The surface this binder covers on its target, a bacterial Nudix hydrolase domain-containing protein, is made of one face of a helix, the strands beside it and the surrounding loops. Charged side chains lie next to hydrophobic ones and stretches of exposed backbone.

The target sequence is MKSYIQTLREKIGTSLLLCPSVAAAILDSDGRILLQEKTSGEGWSLPAGAIEPGEMPAEALVREVMEETGYPVSIETILGVFGGKEFRHTYPNGDRVEYVVTLFRCRIIGCQTAITDGETKSLRYFSQAHMPPLGLPYPIALLFGDNSNGDRSSDAPSMPRR

The starting design, a 73-residue minibinder, is GILRELDRLIEEYRALRAAGQATPEFDAQFRILARAVRAIYERHPDDPAKRPQAREMLRTLRRLLREARRRAQ

A model of the two together, with the target as the first chain:
């Protein structure tokens, strides 16, 4: 069965595609973040994927994390929504994408199953000090930052007098 | 199989919610996980490589229900 994205590509070719996506920030008890290594050799990324038609972002997030890492997770909060020109990528085949990413803080809540995603080479935890480059420019401190509820990029207490 | 077990867990969840024993956090977790089980299953209904993933999520749902019941005692 063709995915929604594959169907769109057949119609628009390599033209820029806005891709609603989700990504997961999962910390272990030592405060290290779970990253996946891509089989493409392009390095490390957060567990992440496209939202399919009819999926809630939270549902897509839980599904993608299970498929890519084998872990069931619960969502603790939304860390932010990212997009724009800095979240563009051009694949080697010329396909252009601009991601709109809802980034979730998640917690593992069960046992790992086998990874069934053919795009994942390995999983590893990294400390903030040893973070590899990521393919998208998430604010790294946010990935490791406090889990304060409601304290997102739009928090009102920011002082105008800086 | 997997869908029948999911339906049974949803019935248990509905009973717990009707008794006023479901916190908002539990409601959100349960609903999201239940929808994700359905999404994984619909994409790969009898794929032997995907079936363990759906089963682990069902085990997680069952554990969440047990914890919610224990909290309600």
């Amino acid at each position: 069965m063709k995915s929604y994205i594959q169907t769109l590509r057949e119609k628009i070719g390599t033209s820029l595609l806005l891709c609603p996506s989700v990504a997961a920030a999962i910390l272990d008890s030592d405060g290290r973040i779970l990253l996946q290594e891509k089989t493409s050799g392009e390095g490390w990324s957060l567990p992440a994927g496209a939202i399919e038609p009819g999926e809630m972002p939270a549902e897509a997030l839980v599904r993608e994390v299970m498929e890519e890492t084998g872990y069931p997770v619960s969502i603790e909060t939304i860390l932010g929504v990212f997009g724009g020109k800095e979240f563009r990528h051009t694949y080697p085949n010329g396909d252009r994408v601009e991601y709109v990413v809802t980034l979730f803080r998640c917690r593992i809540i069960g046992c790992q199953t086998a990874i069934t995603d053919g795009e994942t080479k390995s999983l590893r935890y990294f400390s903030q000090a040893h973070m590899p480059p990521l393919g998208l420019p998430y604010p790294i401190a946010l990935l490791f930052g406090d889990n304060s509820n409601g304290d997102r990029s739009s928090d009102a207490p920011s002082m105008p007098r800086r | 199989g997997i869908l029948r077990e999911l339906d049974r867990l949803i019935e248990e969840y509905r009973a717990l919610r009707a008794a006023g024993q479901a916190t908002p956090e539990f409601d959100a977790q349960f609903r999201i996980l239940a929808r994700a089980v359905r999404a994984i299953y619909e994409r790969h209904p009898d794929d032997p490589a995907k079936r363990p993933q759906a089963r682990e999520m069902l085990r997680t749902l069952r554990r969440l229900l047990r914890e919610a019941r224990r909290r309600a005692q």

All structures and binding effects here are computed estimates that only experiments could confirm.

The binder's second helix lies along the target's Ala58, Glu59, Val62 and Arg63, while its third reaches the target's Met66, Pro72 and the loop from Ile109 to Thr116. Both chains have an Arg63. Each step replaces binder residues in the working design, the best one so far.

What does Ala39Arg/Pro52Arg do to the starting design? The modelled interface improves, and both replacements are carried forward. In the second helix, Ala39 only grazed the target, whereas arginine forms salt bridges with its Glu52, Glu55 and Glu59, despite lying near the target's Arg63. The binder's new Arg52 makes little contact, so charge pairing at position 39 is the likelier explanation.

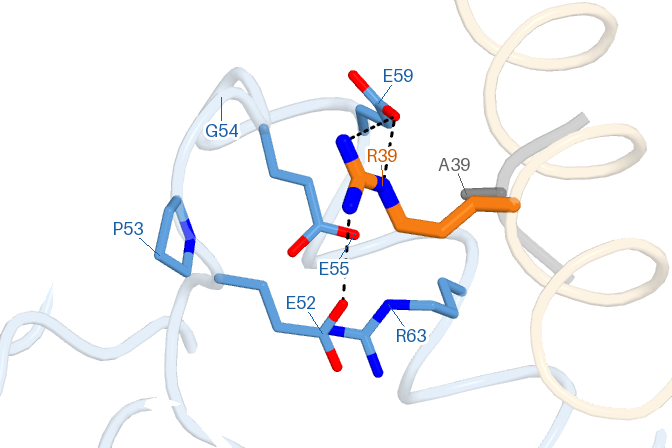
Ala39Arg near target Glu52, Glu55, Glu59 and Arg63, with the old side chain gray, the new one orange and target residues blue. In every panel, a dashed line is a polar contact in that particular model; the discussion ignores those that don't recur across predictions.

How does Arg43Asn/Arg63Tyr fare? The modelled interface deteriorates sharply. Asn43 trades a salt bridge with target Glu52 for a hydrogen bond. In the third helix, tyrosine loses the hydrogen bond that arginine made to the target's Ile109 backbone, and binder Glu56 lets go of target Pro72 and Cys111, suggesting that this end of the interface loosens.

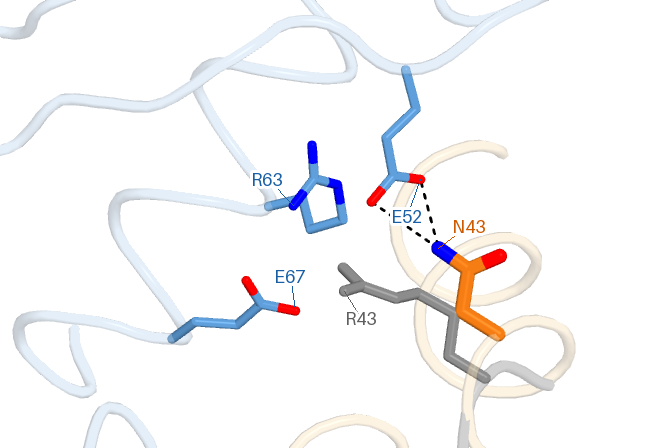
Arg43Asn beside target Glu52, Arg63 and Glu67.

What follows from Gln53Glu/Glu56Lys, both in the third helix? A large deterioration of the modelled interface. Gln53 made hydrogen bonds to target Thr116 and the backbone of Met66 and Ala114. Glutamate cannot donate such bonds, and it brings a negative charge close to target Glu67. Lys56 finds target Thr113 and the Ala114 backbone, but gives up Pro72 and Cys111.

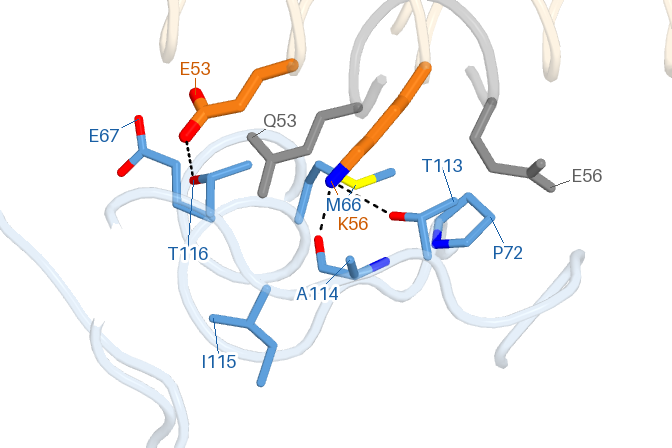
Gln53Glu/Glu56Lys among target Met66, Glu67, Thr113, Ala114 and Thr116.

And Gln53Ser/Arg63Gln? Here the modelled interface deteriorates greatly. Serine can donate a hydrogen bond but appears too short to reach glutamine's partners, and merely brushes target Met66. Gln63 loses the link to the target's Ile109 backbone, and binder Arg39 parts from target Glu52 and Glu55. Either replacement could be responsible.

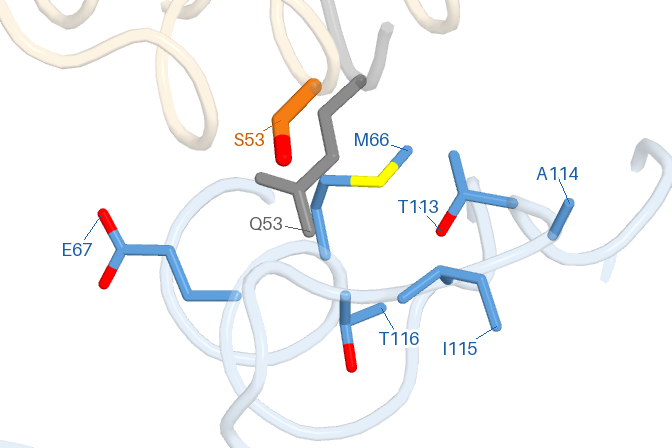
Gln53Ser with target Met66, Ala114 and Thr116.

Does Arg43Gln/Glu56Gly make a difference? The modelled interface holds about level, and the working design stays. Gln43 keeps a hydrogen bond to target Glu52 and removes a positive charge near the target's Arg63, perhaps an even trade. Glycine surrenders nearly all of Glu56's contacts with target Pro72, Cys111 and Thr113, so these seem dispensable.

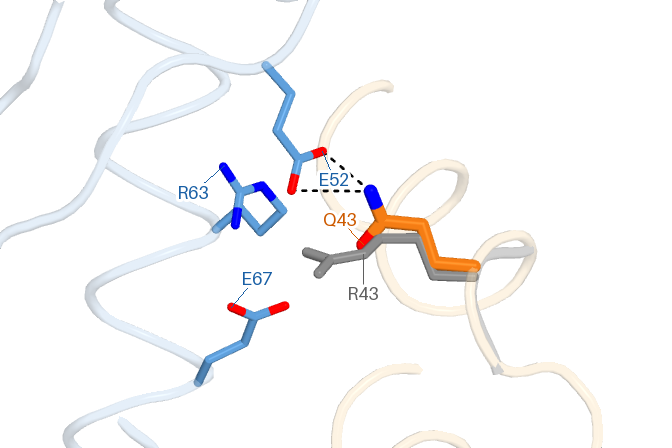
Arg43Gln near target Glu52, Arg63 and Glu67.

What comes of Lys50Ala/Gln53Asn? The modelled interface deteriorates. Alanine loses the lysine's salt bridge to target Glu67 and hydrogen bond to Thr116. The shorter amide at position 53 still bonds to the target's Ala114 backbone, but no longer to Met66 or Thr116. Losing both hydrogen bonds to Thr116 together may be the cost.

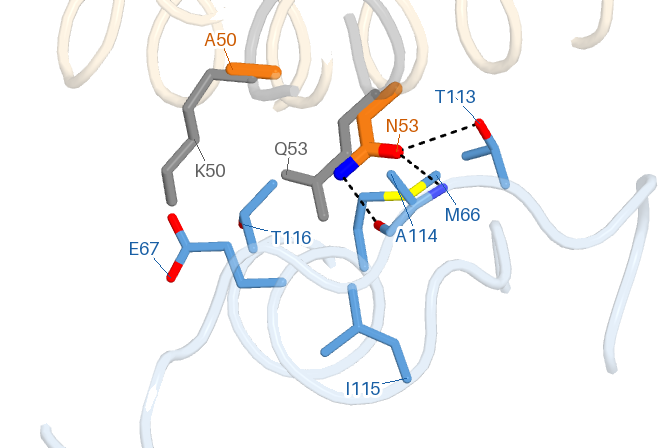
Lys50Ala/Gln53Asn facing target Met66, Glu67, Ala114 and Thr116.

How does the second helix take Gln29Tyr/Ile40Val? The modelled interface deteriorates markedly. Tyr29 still rests against target Ser74, but its hydrogen bond moves from that residue to the Ile75 backbone. Valine, a carbon smaller than isoleucine, keeps contact with the target's Arg63 and loses Met66, plausibly leaving a gap in the hydrophobic packing.

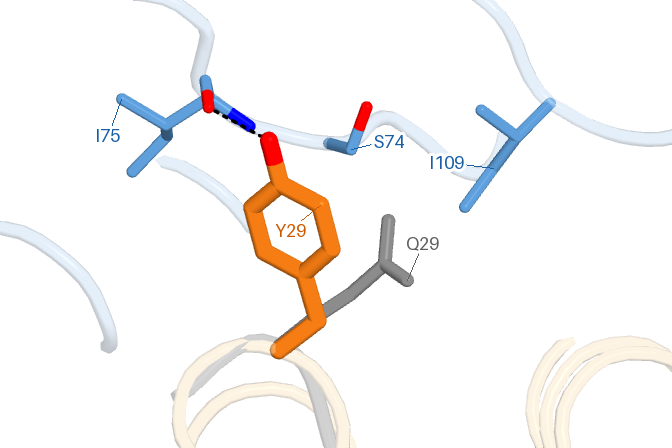
Gln29Tyr beside target Ser74, Ile75 and Ile109.

What about Ile32Val/Arg43Ala/Gln53Asn? The modelled interface is essentially unchanged, and nothing is carried forward. Val32 covers target Ala58 and Val62 as isoleucine did. Ala43 sheds both the attraction to target Glu52 and the repulsion from target Arg63. This time, with binder Lys50 present, Asn53 bonds to target Thr116 as well as Ala114, which may explain why it is tolerated.

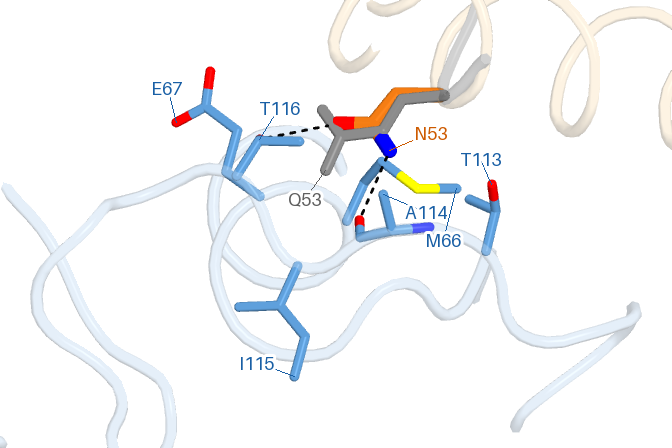
Gln53Asn with target Met66, Ala114 and Thr116.

Where does Gln53Ala/Met57Ile lead? To a steep deterioration of the modelled interface. Both new side chains touch target Met66, but alanine cannot make glutamine's hydrogen bonds, and binder Arg39 loses its salt bridges to target Glu52 and Glu59. Hydrophobic contact alone seems insufficient at position 53, though the branched isoleucine may also contribute.

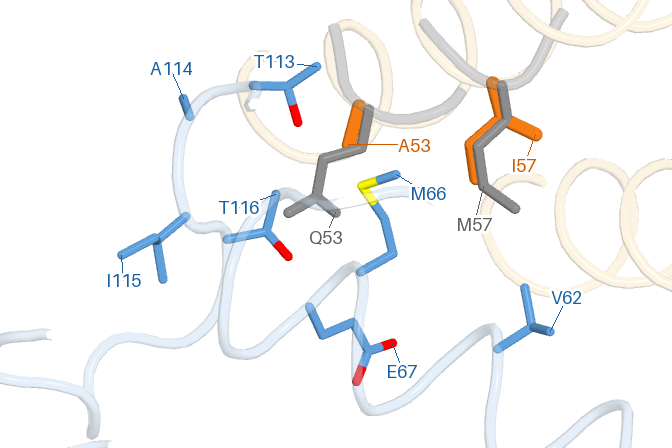
Gln53Ala/Met57Ile around target Val62, Met66 and Thr116.

What is the effect of Lys50Gln/Glu56Arg? The modelled interface scarcely changes, so the working design stands. Gln50 stays against target Thr116 without the lysine's salt bridge or hydrogen bond. Arg56 preserves glutamate's contacts, including the bond to the target's Cys111 backbone, and adds Met66. Position 56 apparently needs no particular charge.

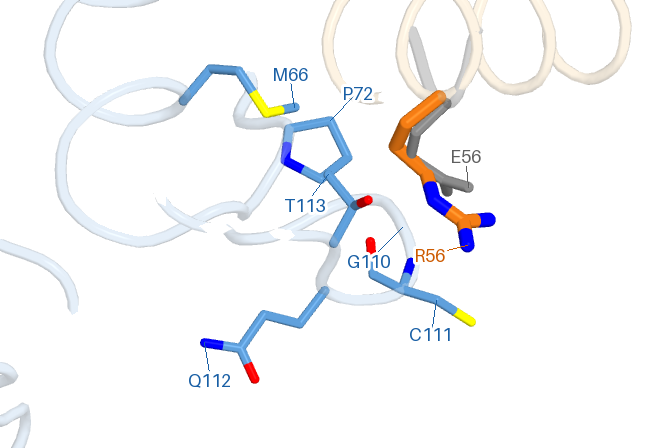
Glu56Arg alongside target Met66, Pro72, Cys111 and Thr113.

How does the design respond to Ile32Thr/Thr60Val? The modelled interface improves, and both replacements join the working design. Thr32 retains the contacts with target Ala58 and Val62. In the third helix, Val60 has a methyl where threonine had a hydroxyl, and meets target Pro72 as well as Ile109. A better hydrophobic match there is a reasonable, though unisolated, explanation.

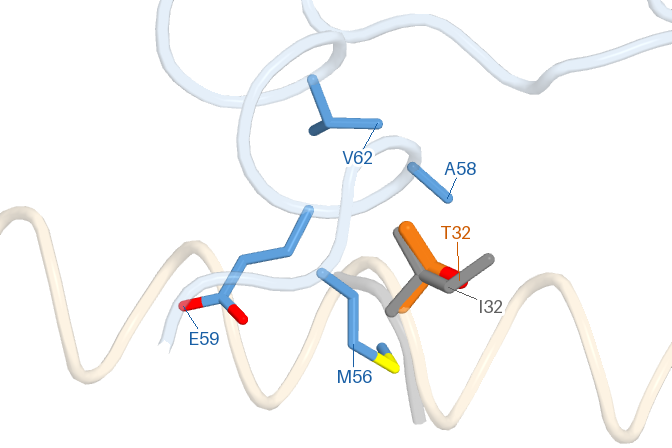
Ile32Thr against target Ala58, Glu59 and Val62.

What happens with Leu33Pro/Arg43Lys/Met57Ala? The modelled interface deteriorates severely, and the binder adopts a different pose. Ala57 loses methionine's contact with target Met66, which Pro33 now touches, and Lys43 keeps neither of arginine's salt bridges, to target Glu52 and Glu67. Leu33 had little target contact, but proline lacks a backbone NH and may distort the second helix.

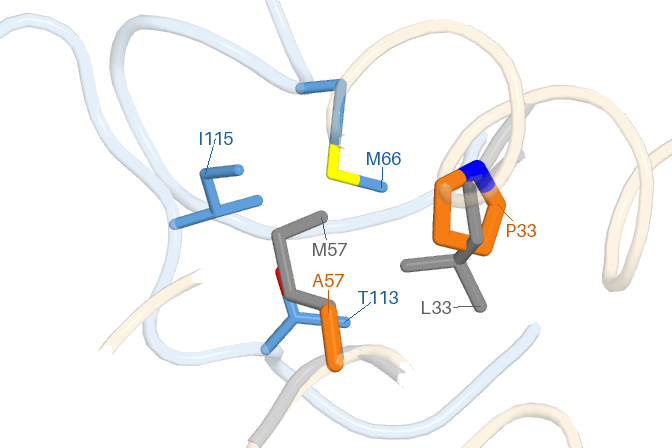
Leu33Pro/Met57Ala near target Met66, Thr113 and Ile115, with the old binder laid onto the new pose.

And Ala36Ile/Arg39Gly/Glu56Asp? The pose shifts and the modelled interface deteriorates substantially. Glycine removes the salt bridges to target Glu52, Glu55 and Glu59. Ile36 spreads beyond target Val62 to Glu59 and Arg63, yet binder Thr32 and Ile40 lose target Ala58 and Met66, as though the added bulk displaced the helix. Asp56 touches target Thr113 instead of Pro72 and Cys111.

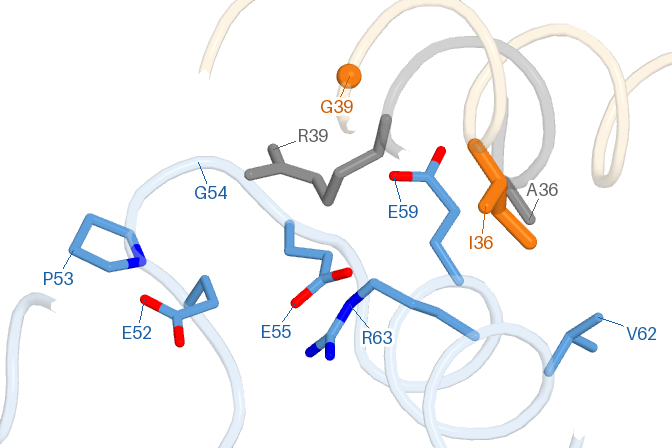
Ala36Ile/Arg39Gly by target Glu52, Glu55, Glu59, Val62 and Arg63.

What does Arg39Ala/Ala49Arg/Glu56Gln bring? Considerable deterioration in the modelled interface. Gln56 keeps the bond to the target's Cys111 backbone, and Arg49, in the third helix, only skims target Asp117 and Gly118. The clearest loss is at position 39, where alanine leaves the target's glutamates without that positive partner.

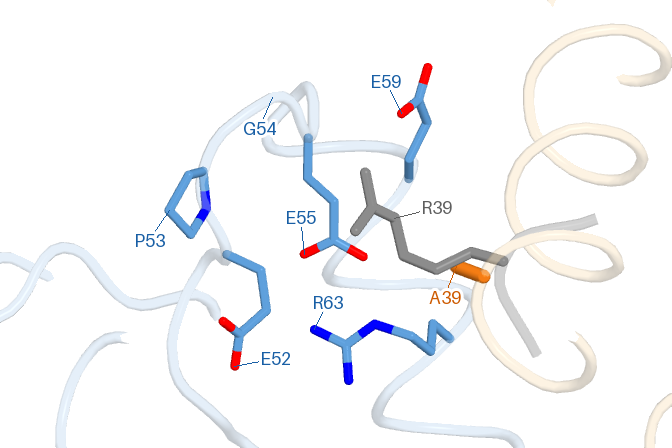
Arg39Ala opposite target Glu52, Glu55 and Glu59.

How does Ile40Val/Lys50Val/Arg63Met turn out? The modelled interface deteriorates drastically, and the binder cannot be placed with confidence. The old side chains engaged the target's Arg63 and Met66, its Glu67 and Thr116, and its Ile109 backbone, respectively. Disturbing these separate sites together may be too much, but there are no reliable new contacts to show why.

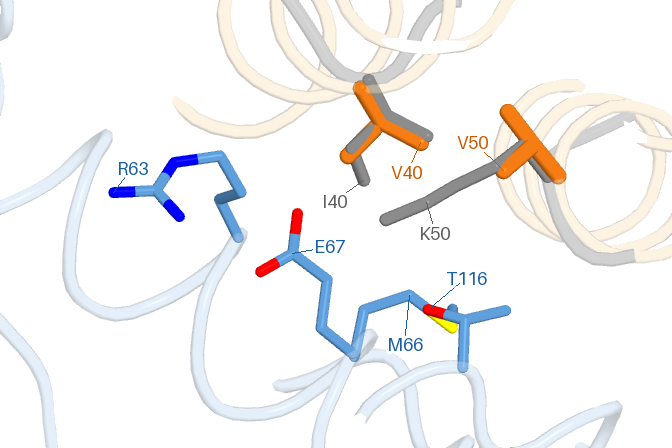
Ile40Val/Lys50Val near target Arg63, Met66, Glu67 and Thr116, with the variant laid onto the earlier design's pose.

What results from Gln29Glu/Arg31Glu/Ala54Val? The modelled interface improves, and all three enter the working design. Gln29 was simply resting against target Ser74, while glutamate hydrogen-bonds to it and forms a salt bridge with target Arg107. Binder Arg39 also gains a bond to the target's Gly54 backbone. Binder positions 31 and 54 make no lasting contact, so the new charge pair is the probable cause, although indirect effects remain possible.

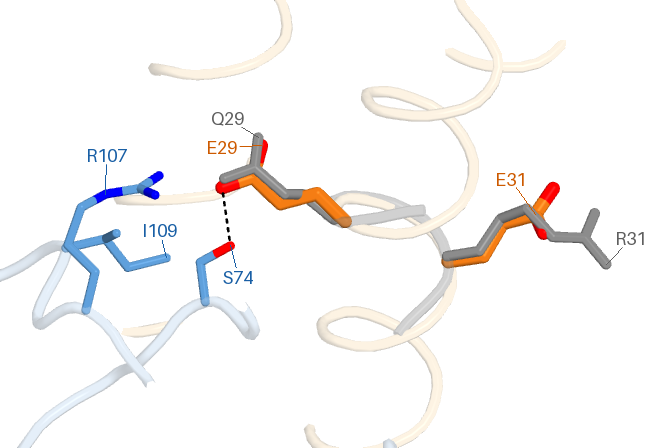
Gln29Glu/Arg31Glu with target Ser74, Arg107 and Ile109.

What does Arg35Tyr/Arg39Lys do? The modelled interface deteriorates heavily and the pose shifts. Tyr35 hydrogen-bonds to target Glu55 and stays against Glu59, but leaves Met56. Lys39 keeps the positive charge yet makes none of arginine's salt bridges, perhaps because it lacks the reach and the broad guanidinium group. Binder Glu29 also loses target Ser74 and Arg107.

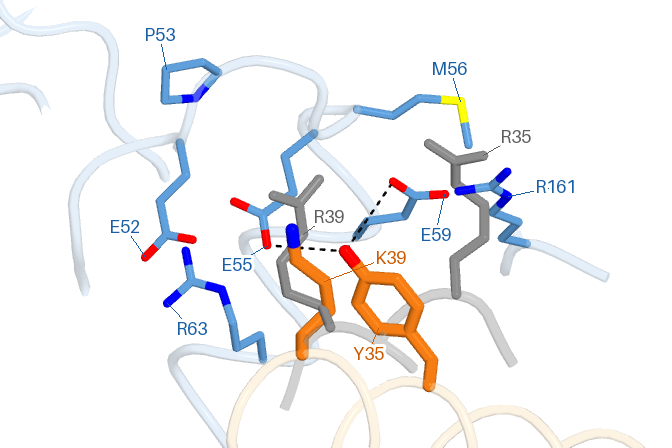
Arg35Tyr/Arg39Lys among target Glu52, Glu55, Met56 and Glu59.

The best design overall carries Gln29Glu/Arg31Glu/Ile32Thr/Ala39Arg/Pro52Arg/Ala54Val/Thr60Val. Its modelled interface is confidently predicted and greatly improved over the start.

Its sequence is GILRELDRLIEEYRALRAAGQATPEFDAEFETLARAVRRIYERHPDDPAKRRQVREMLRVLRRLLREARRRAQ

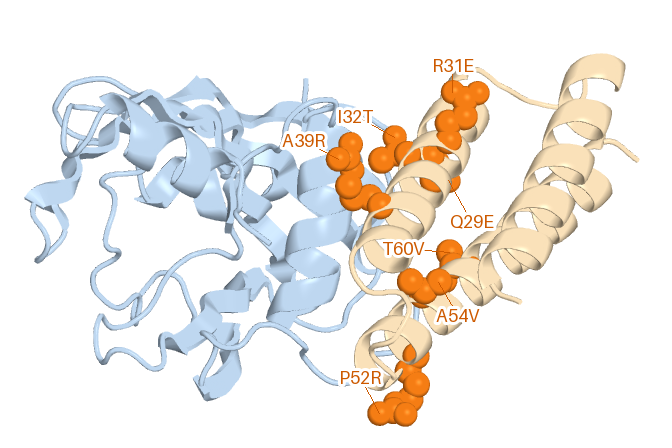
The final complex, with the target pale blue, the binder pale orange and side chains that differ from the start as orange spheres.

What, then, does this target want? Because replacements came in groups, each preference is an inference. In the binder's second helix, the predictions favor arginine at 39 for the target's Glu52, Glu55 and Glu59, and glutamate at 29 for its Ser74 and Arg107. In the third, they favor an amide at 53, with glutamine bonding to target Met66, Ala114 and Thr116, and hydrophobic valine at 60 against target Pro72 and Ile109. They also support keeping the binder's Ile40 and Met57 against target Met66, and its Arg63 at the target's Ile109 backbone.

Binder positions 32, 43 and 56 appear more forgiving, and 50 tolerates glutamine. The predictions argue against giving up arginine at 39, even for lysine, and against an acid or a very short side chain at 53. They also caution against proline at 33, added bulk at 36 and tyrosine at 29 or 35.